Engineer: What chemical problem does this site pose?

Analyst: The target is a phage tail protein from Clostridia, perhaps one domain of it. The site is mostly greasy: isoleucines, leucines and valines on strands, with more aliphatic side chains, a methionine and prolines on the loops around them. Set into that surface are an arginine, a tyrosine and some polar groups. A binder must cover the grease with side chains that fit, yet still answer the arginine's positive charge. Every verdict on binding here is read from predicted structures; nothing has been measured.

Engineer: These are the two chains, each numbered from its first residue.

Target: MDGVSNKVIDYSVYVRDNGKATKMGDTTSVTLPSIEMLTDTIKGSGISGEIDVPTLGQIGSMETEIAIRVSNEKYGTLVSANELEYRWVTDVLDPSTGKVSTVSHKAFLKVIPKKHEEGKLESGAAQDGKVTYEVLAYKRIINGNEILNVDKLNGIYAINGVNLLESVSSNL
Starting binder: SEEEEEEKEFYSVKKEAKKIAKKLYKKGIISEKALEAILQALQVLDVSDFPELKMIFAFLEFLQ

Computed backbone of the complex, before any changes:
């Protein structure tokens, strides 16, 4: 075990458009995408016997959410975004030396806005708005190294630069 | 606590992912290059990267 107790120190959200990254302020949280495998949900189906599953890359929908405290003038940019970039930093404690170091993270996402909630207006309270996006492509970079690159549109499922879909195809 | 339970689950899933990847290699489903890439990725993931670990795990389960 190389480190103990990883906590997010801070994060930032950017909307990318035409090579320009615009930093979004006043976000309260970001929910990273997760994967749901479709085959587990199909085991208990269906009077016609079974519902055929997609043949390759049976990854369900991926979503990301960005919560905001109060709408501001950049709200239009956020709710119409098609490319997002998240940056965050975590800490790592080396138990053998007691030294604390940091790990830099980036995520690049190709998205389609799916739902936006304006929140509520209540005197003295946060508005608690939220934007939900369907994720079409997700790339993770840890300390400058590409760890994961999933692109459902282009058939890419790469780990450390090795496309696993190509490996499977070569054995069919 | 919830954080302690999540941490335990993370390492359990990580251990299982490594086991599945090695099994896939022994069966000839993935190449040695793919196995090494997977193991290196799993090594650098920490608890805050649980969503990415779940993505890798789900794909490995699919190949099994």
């Amino acid at each position: 075990m190389d480190g103990v107790s990883n906590k997010v120190i801070d994060y930032s959200v950017y909307v990318r458009d035409n090579g320009k990254a615009t930093k979004m302020g006043d976000t309260t949280s970001v929910t990273l995408p997760s994967i749901e495998m479709l085959t587990d949900t199909i085991k208990g189906s269906g009077i016609s016997g079974e519902i055929d599953v997609p043949t390759l890359g049976q990854i369900g929908s991926m979503e990301t959410e960005i919560a905001i405290r109060v709408s501001n003038e950049k709200y239009g940019t956020l709710v119409s975004a098609n490319e997002l970039e998240y940056r965050w930093v975590t800490d790592v404690l080396d138990p053998s030396t007691g030294k604390v170091s940091t790990v830099s993270h980036k995520a690049f996402l190709k998205v389609i806005p799916k739902k936006h909630e304006e929140g509520k207006l209540e005197s003295g309270a946060a508005q608690d708005g939220k934007v939900t996006y369907e994720v079409l492509a997700y790339k993770r970079i840890i300390n400058g190294n590409e760890i994961l690159n999933v692109d459902k549109l282009n058939g890419i499922y790469a780990i450390n630069g090795v496309n696993l879909l190509e490996s499977v195809s070569s054995n069919l | 606590s919830e954080e302690e339970e999540e941490e335990k689950e993370f390492y359990s899933v990580k251990k299982e992912a490594k086991k599945i990847a090695k099994k896939l290699y022994k069966k000839g489903i993935i190449s040695e290059k793919a196995l090494e890439a997977i193991l290196q990725a799993l090594q650098v993931l920490d608890v805050s990267d649980f969503p990415e670990l779940k993505m890798i795990f789900a794909f490995l389960e699919f190949l099994q």

The binder is a minibinder of 64 residues, and this starting sequence is the first reference. Where does it sit on the target?

Analyst: The model can't place it with confidence, so its contacts can't be trusted. Until a reference has a dependable pose, a change can be ranked but not well explained.

Engineer: Take A41V first. A41 is on the binder's helix 2, and its contacts are unknown. Does a slightly larger aliphatic side chain help?

Analyst: No, the variant ranks worse, and the reference keeps A41. V41 has no dependable placement either, so the contacts offer no reason.

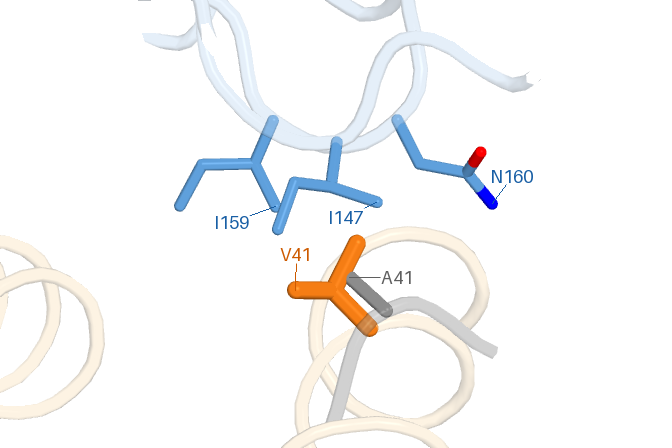
A41V in close-up, with the old side chain gray, the new one orange and the target's I147, I159 and N160 blue. Throughout, dashed lines are the polar contacts of just the one model drawn; only those that persist from model to model count as bonds in the text.

Engineer: Next is D49E, in the loop between helices 2 and 3. The acid stays but gains a carbon in length. What D49 touches is again uncertain. What happens?

Analyst: Binding is predicted to diminish, so D49 stays. The charge is the same in both, which leaves length as the obvious difference, but without a trusted pose I can't say how it matters.

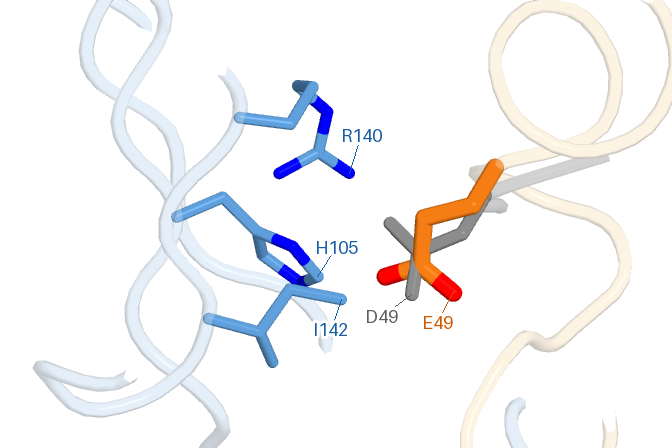
D49E in close-up, with the target's H105, R140 and I142.

Engineer: The same swap can be made at another loop residue: D46E. D46 has no reliable contacts. Does the extra length matter here?

Analyst: Hardly. The variant ranks level with the reference, which keeps D46. E46 is modelled against the target's N6, but that contact brings no predicted gain. One acid replacing another is a mild change, which probably accounts for the tie.

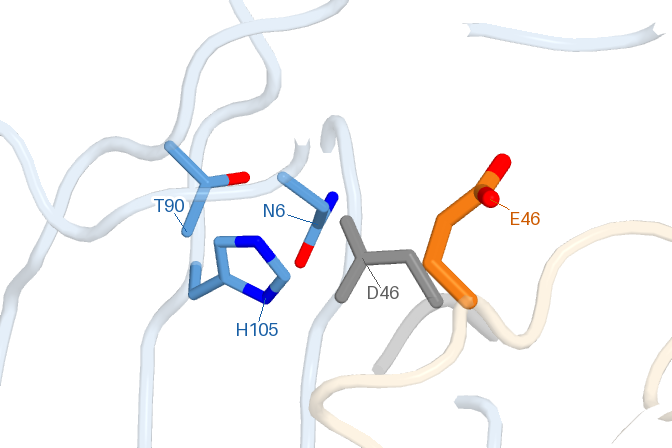
D46E in close-up, with the target's N6, T90 and H105.

Engineer: E52F is more drastic. E52 is near the start of helix 3, its contacts are unresolved, and the change trades a negative charge for an aromatic ring. On a greasy site, is that a good trade?

Analyst: Not by the prediction: the variant ranks worse, and E52 is kept. F52 has no confident placement, so I can't separate the cost of losing the charge from the cost of adding bulk.

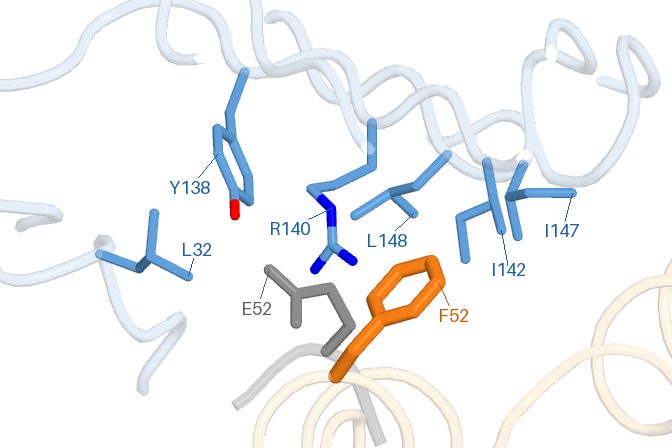
E52F in close-up, with the target's L32, Y138, R140, I142, I147 and L148.

Engineer: Now S31N, in the loop before helix 2. Both side chains are polar and uncharged, and asparagine is the larger. S31 has no known contact. Any effect?

Analyst: None to speak of; the two rank about equal, and S31 remains. No contact is resolved before or after, so all I can add is that the two side chains are chemically alike.

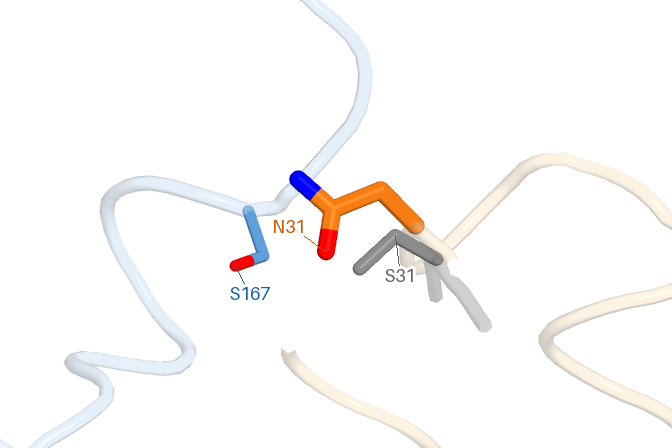
S31N in close-up, with the target's S167.

Engineer: Back to position 46, this time with the charge reversed: D46R. The reference still has D46, with no contacts we can rely on. How does arginine do?

Analyst: This one is predicted to boost binding, and the reference now carries R46. The arginine lies against the target's N6 and V92. E46 is modelled on N6 alone, so the likely benefit is arginine's longer reach, which adds V92, though the change of charge may also contribute.

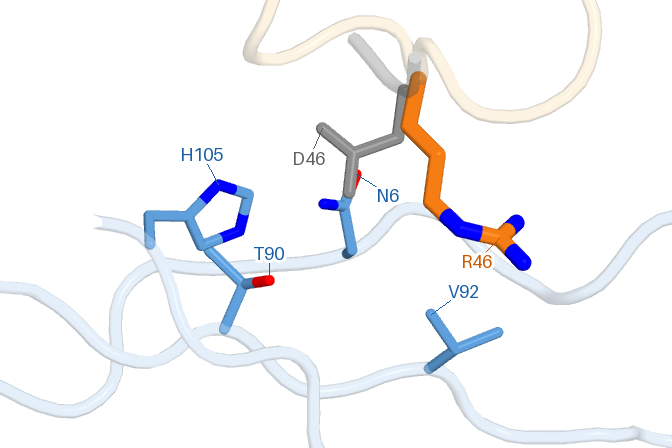
D46R in close-up, with the target's N6, T90, V92 and H105.

Engineer: With R46 in place, consider M55Q on helix 3. M55 lies against the target's P33, S34, I35, Y138 and L148, and its backbone hydrogen-bonds to Y157. Glutamine is of similar length but polar. Does it serve?

Analyst: The variant ranks worse, so M55 stays. Q55 can't be placed with confidence. A plausible reason is polarity: an amide gains little among mostly greasy neighbors and gives up its contact with water to sit there.

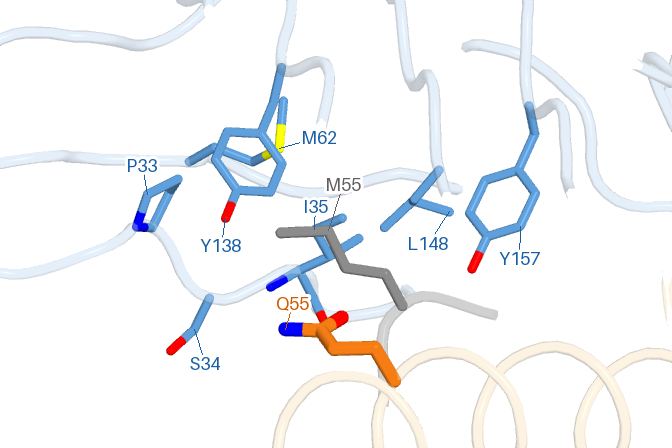
M55Q in close-up, with the target's P33, S34, I35, M62, Y138, L148 and Y157.

Engineer: One helical turn on is A58T. A58 makes only slight contact with the target's I35 and M37, so there may be room for something larger. Does threonine use it?

Analyst: It does, but to no predicted advantage: binding comes out about the same, and A58 is retained. T58 sits more firmly against M37. That extra contact is probably too small to shift the ranking.

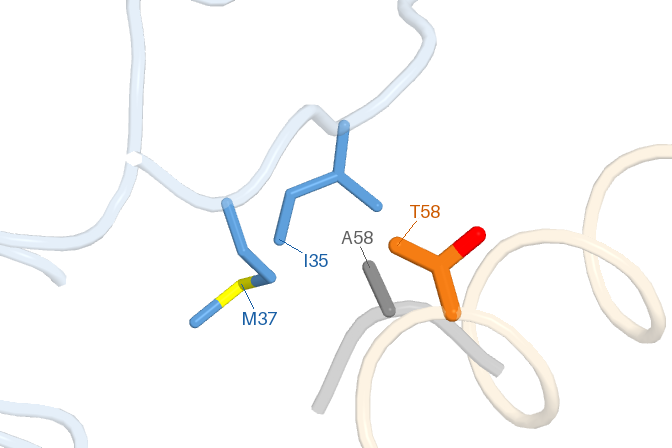
A58T in close-up, with the target's I35 and M37.

Engineer: E52 now has contacts we can read. It hydrogen-bonds to the target's Y138, forms a salt bridge with R140, and lies against Y138, R140 and L148. What if the acid is shortened, as E52D?

Analyst: The shorter acid ranks better, and D52 joins R46 in the reference. D52 keeps the hydrogen bond to Y138 and the salt bridge with R140, but no longer packs against Y138 or L148. The kept charge pairing explains why aspartate is tolerated; the contacts don't show why it should be better.

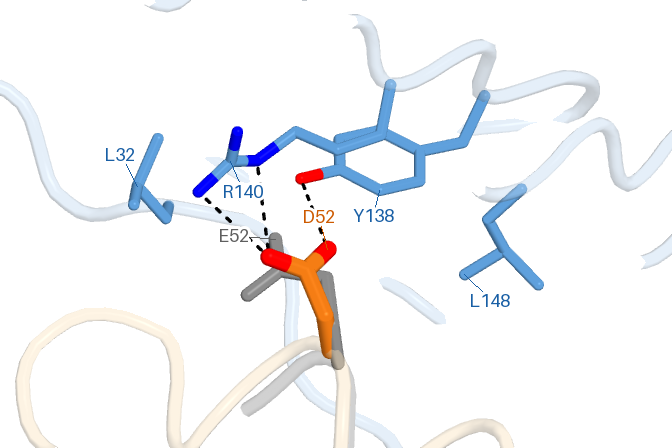
E52D in close-up, with the target's L32, Y138, R140 and L148.

Engineer: The reference has changed twice since A41V was tried, so let's ask again. A41 now only grazes the target's I147, I159 and N160. Does valine fare differently?

Analyst: This time it ranks about level, and the reference keeps A41. V41 does fill in against I147, I159 and N160, and the binder's Q40 gains a hydrogen bond to N160. Meanwhile A37 loses its backbone hydrogen bond to N160, and V44 loses its contact with I142. Gains and losses may simply cancel.

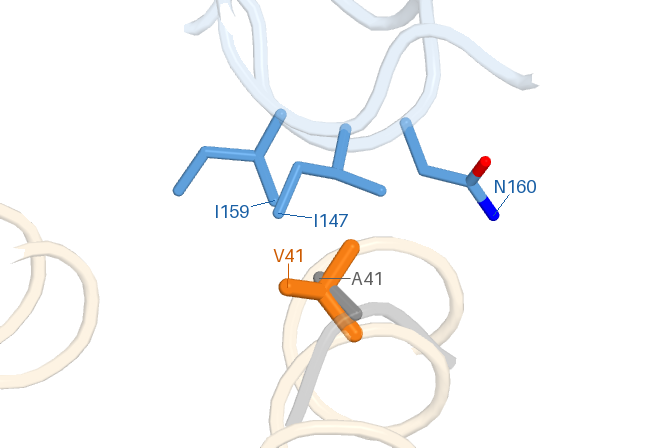
A41V in close-up on the later reference, with the target's I147, I159 and N160.

Engineer: Here two changes come together, A41K/R46W. A41 has those same light contacts, and R46 lies against the target's N6 and V92. One change adds a charge, and the other replaces a charge with a large aromatic. Where does the pair land?

Analyst: Far below the reference, which keeps A41 and R46. Neither new side chain has a confident pose. Lysine's charge would be poorly matched to I147 and I159, but the changes arrive together, so the blame can't be assigned.

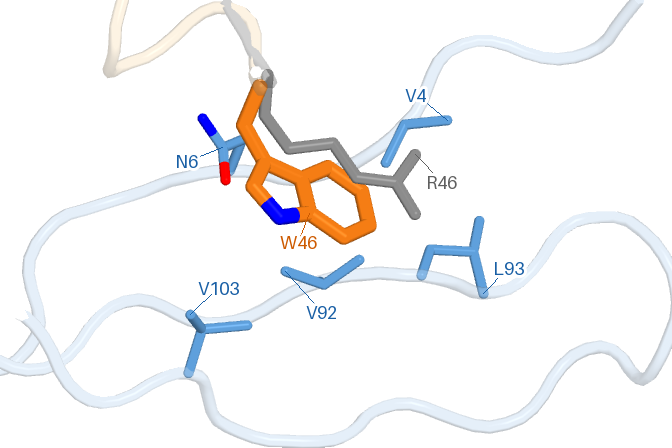
R46W in close-up, the variant laid onto the earlier design's pose, with the target's V4, N6, V92, L93 and V103.

Engineer: D52K flips the charge at position 52. D52 hydrogen-bonds to the target's Y138, and it packs against and forms a salt bridge with R140. What does lysine do there?

Analyst: It is predicted to diminish binding severely, so D52 stays. K52 has no dependable placement. The likely reason is charge: a lysine can't pair with R140, and two positive groups repel each other.

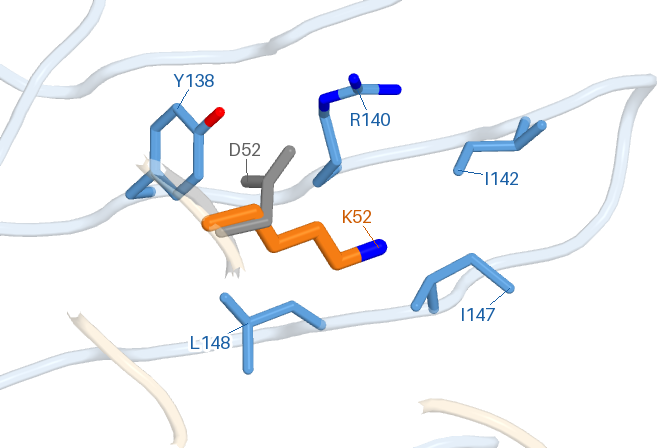
D52K in close-up, the variant laid onto the earlier design's pose, with the target's Y138, R140, I142, I147 and L148.

Engineer: Position 55 again, now M55Y. M55 lies against the target's P33, I35, M62, Y138 and L148, with its backbone hydrogen bond to Y157. Could an aromatic ring replace the methionine?

Analyst: The prediction is strongly against it: the variant ranks far worse, and M55 remains. Y55 isn't confidently placed. Tyrosine is bulkier and more rigid than methionine and carries a polar hydroxyl, so a poor fit among these neighbors is the likeliest reading.

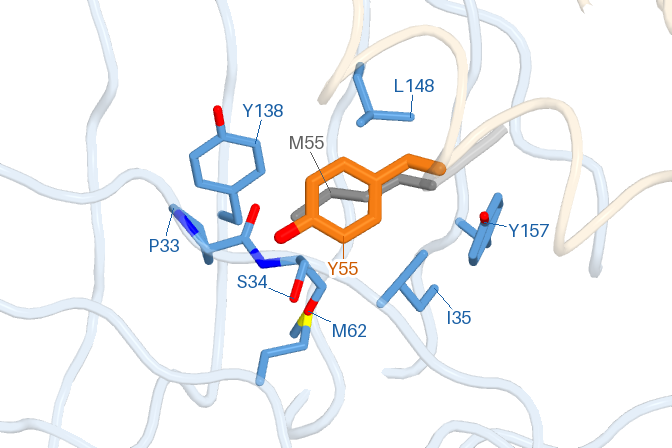
M55Y in close-up, with the target's P33, S34, I35, M62, Y138, L148 and Y157.

Engineer: F59L, further along helix 3, goes from aromatic to aliphatic. F59 packs against the target's Y157, L164 and L165. Is it wise to give up the ring?

Analyst: Yes, on this prediction: the variant ranks better, and L59 enters the reference. L59 touches I35 and Y157, while the binder's L63 picks up L164. The backbone hydrogen bond from M55 to Y157 is lost. Perhaps the smaller leucine lets the helix settle so that L63 shares the work.

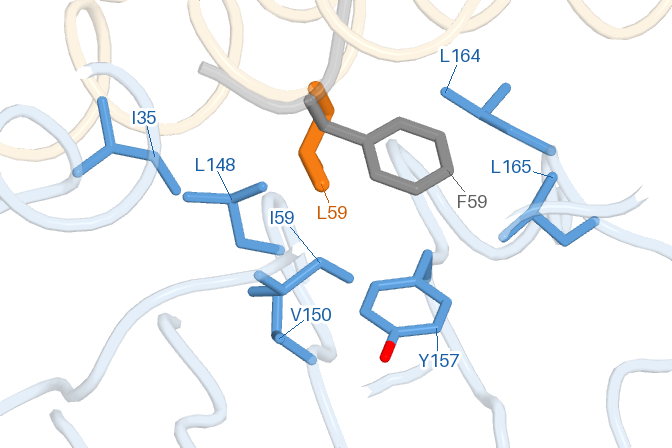
F59L in close-up, with the target's I35, I59, L148, V150, Y157, L164 and L165.

Engineer: Another pair, K33E/M55I. K33, on helix 2, lies against the target's V162. M55 lies against P33, I35, M62, Y138 and L148. One change reverses a charge, and the other swaps methionine for a branched aliphatic. What is the result?

Analyst: Together they are predicted to boost binding, and the reference takes both E33 and I55. E33 still rests on V162. I55 keeps I35, M62, Y138 and L148 but loses P33. The contacts listed don't account for the gain, and nothing here tells which change earns it.

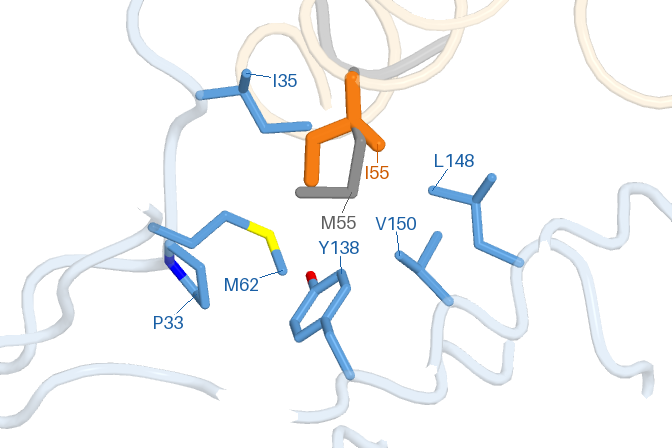
M55I in close-up, with the target's P33, I35, M62, Y138, L148 and V150.

Engineer: S48F puts an aromatic ring in the loop between helices 2 and 3. S48 only brushes the target's T90. Does the larger surface pay off?

Analyst: It doesn't; the variant ranks worse, and S48 is kept. F48 reaches N6 and T90. Elsewhere, A58 loses I35, and F62 exchanges Q58 for L56. A ring probably gains little from polar neighbors such as N6 and T90.

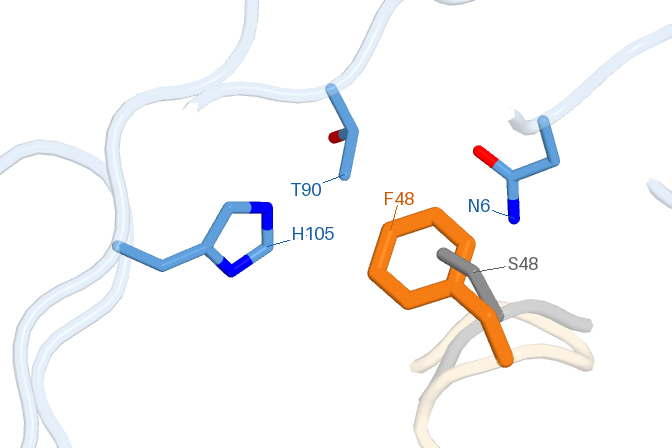
S48F in close-up, with the target's N6, T90 and H105.

Engineer: And Q40K/A58V? Q40 barely reaches the target's N160, and A58 packs against I35 and M37. Do a charge at one position and more aliphatic bulk at the other add anything?

Analyst: The pair ranks about even with the reference, so Q40 and A58 stay. K40 still only skims N160, and V58 touches the same I35 and M37. The binder's K54 gains a contact with M37. With so little altered at the interface, a tie is unsurprising, though opposing effects of the two changes could also hide in it.

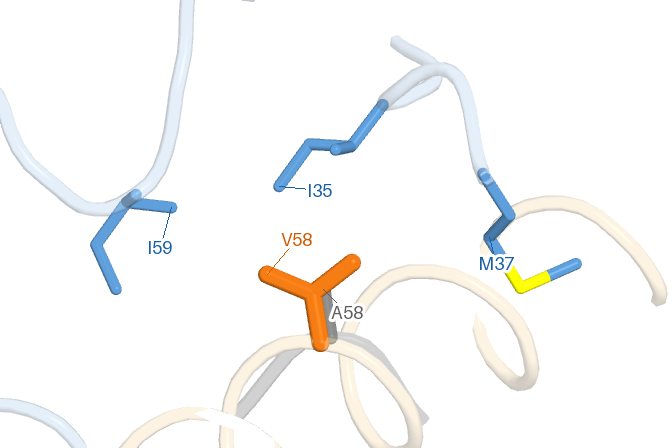
A58V in close-up, with the target's I35, M37 and I59.

Engineer: Which design stands at the end, and how does it compare with the start?

Analyst: The reference with K33E, D46R, E52D, M55I and F59L is the best overall. It ranks far better than the starting binder, and its interface is now modelled with confidence.

Final binder: SEEEEEEKEFYSVKKEAKKIAKKLYKKGIISEEALEAILQALQVLRVSDFPDLKIIFALLEFLQ

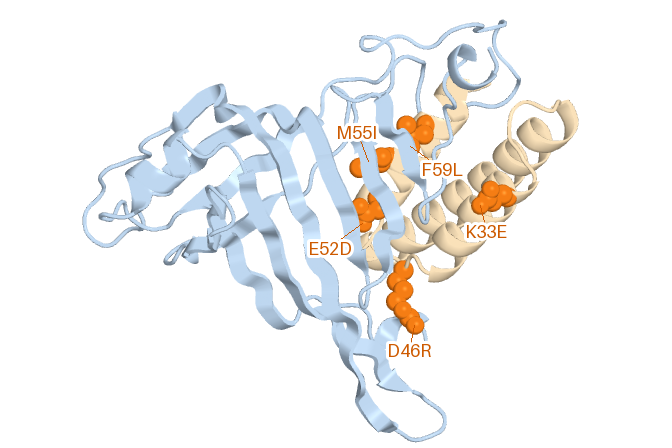
The whole final complex, with the target pale blue, the binder pale orange, and the side chains that differ from the start as orange spheres.

Engineer: So what does this target want from a binder?

Analyst: The predictions favor a helix 3 that is greasy along the face it presents, with an acid near its start. At position 52 that acid should be short: aspartate ranks above glutamate, phenylalanine ranks below glutamate, and lysine is heavily penalized opposite R140. In the final model D49 also forms a salt bridge with R140, and lengthening it to glutamate ranked worse in the starting design.

Position 55 wants a flexible or branched aliphatic side chain against I35, M62, Y138 and L148. Methionine serves, and isoleucine does well alongside K33E, while glutamine and tyrosine both fall behind. Position 59 favors leucine over phenylalanine. Around them, I56 covers L148 and I159, F62 covers P54, Q58 and I59, and L63 covers L164. On helix 2, I38 meets I159 and L164, and V44 meets I142.

In the loop, arginine at 46 is favored over either acid, resting on V92 in the final model. Position 48 is better left small than filled with phenylalanine. Position 58 accepts alanine or threonine equally, and probably valine, so it offers little to gain. Valine at 41 never helps.

Some doubt remains. The value of E33 can't be separated from that of I55, nor the harm of K41 from that of W46. What to avoid is clearer: a positive charge facing R140, and polar or bulky aromatic side chains at position 55.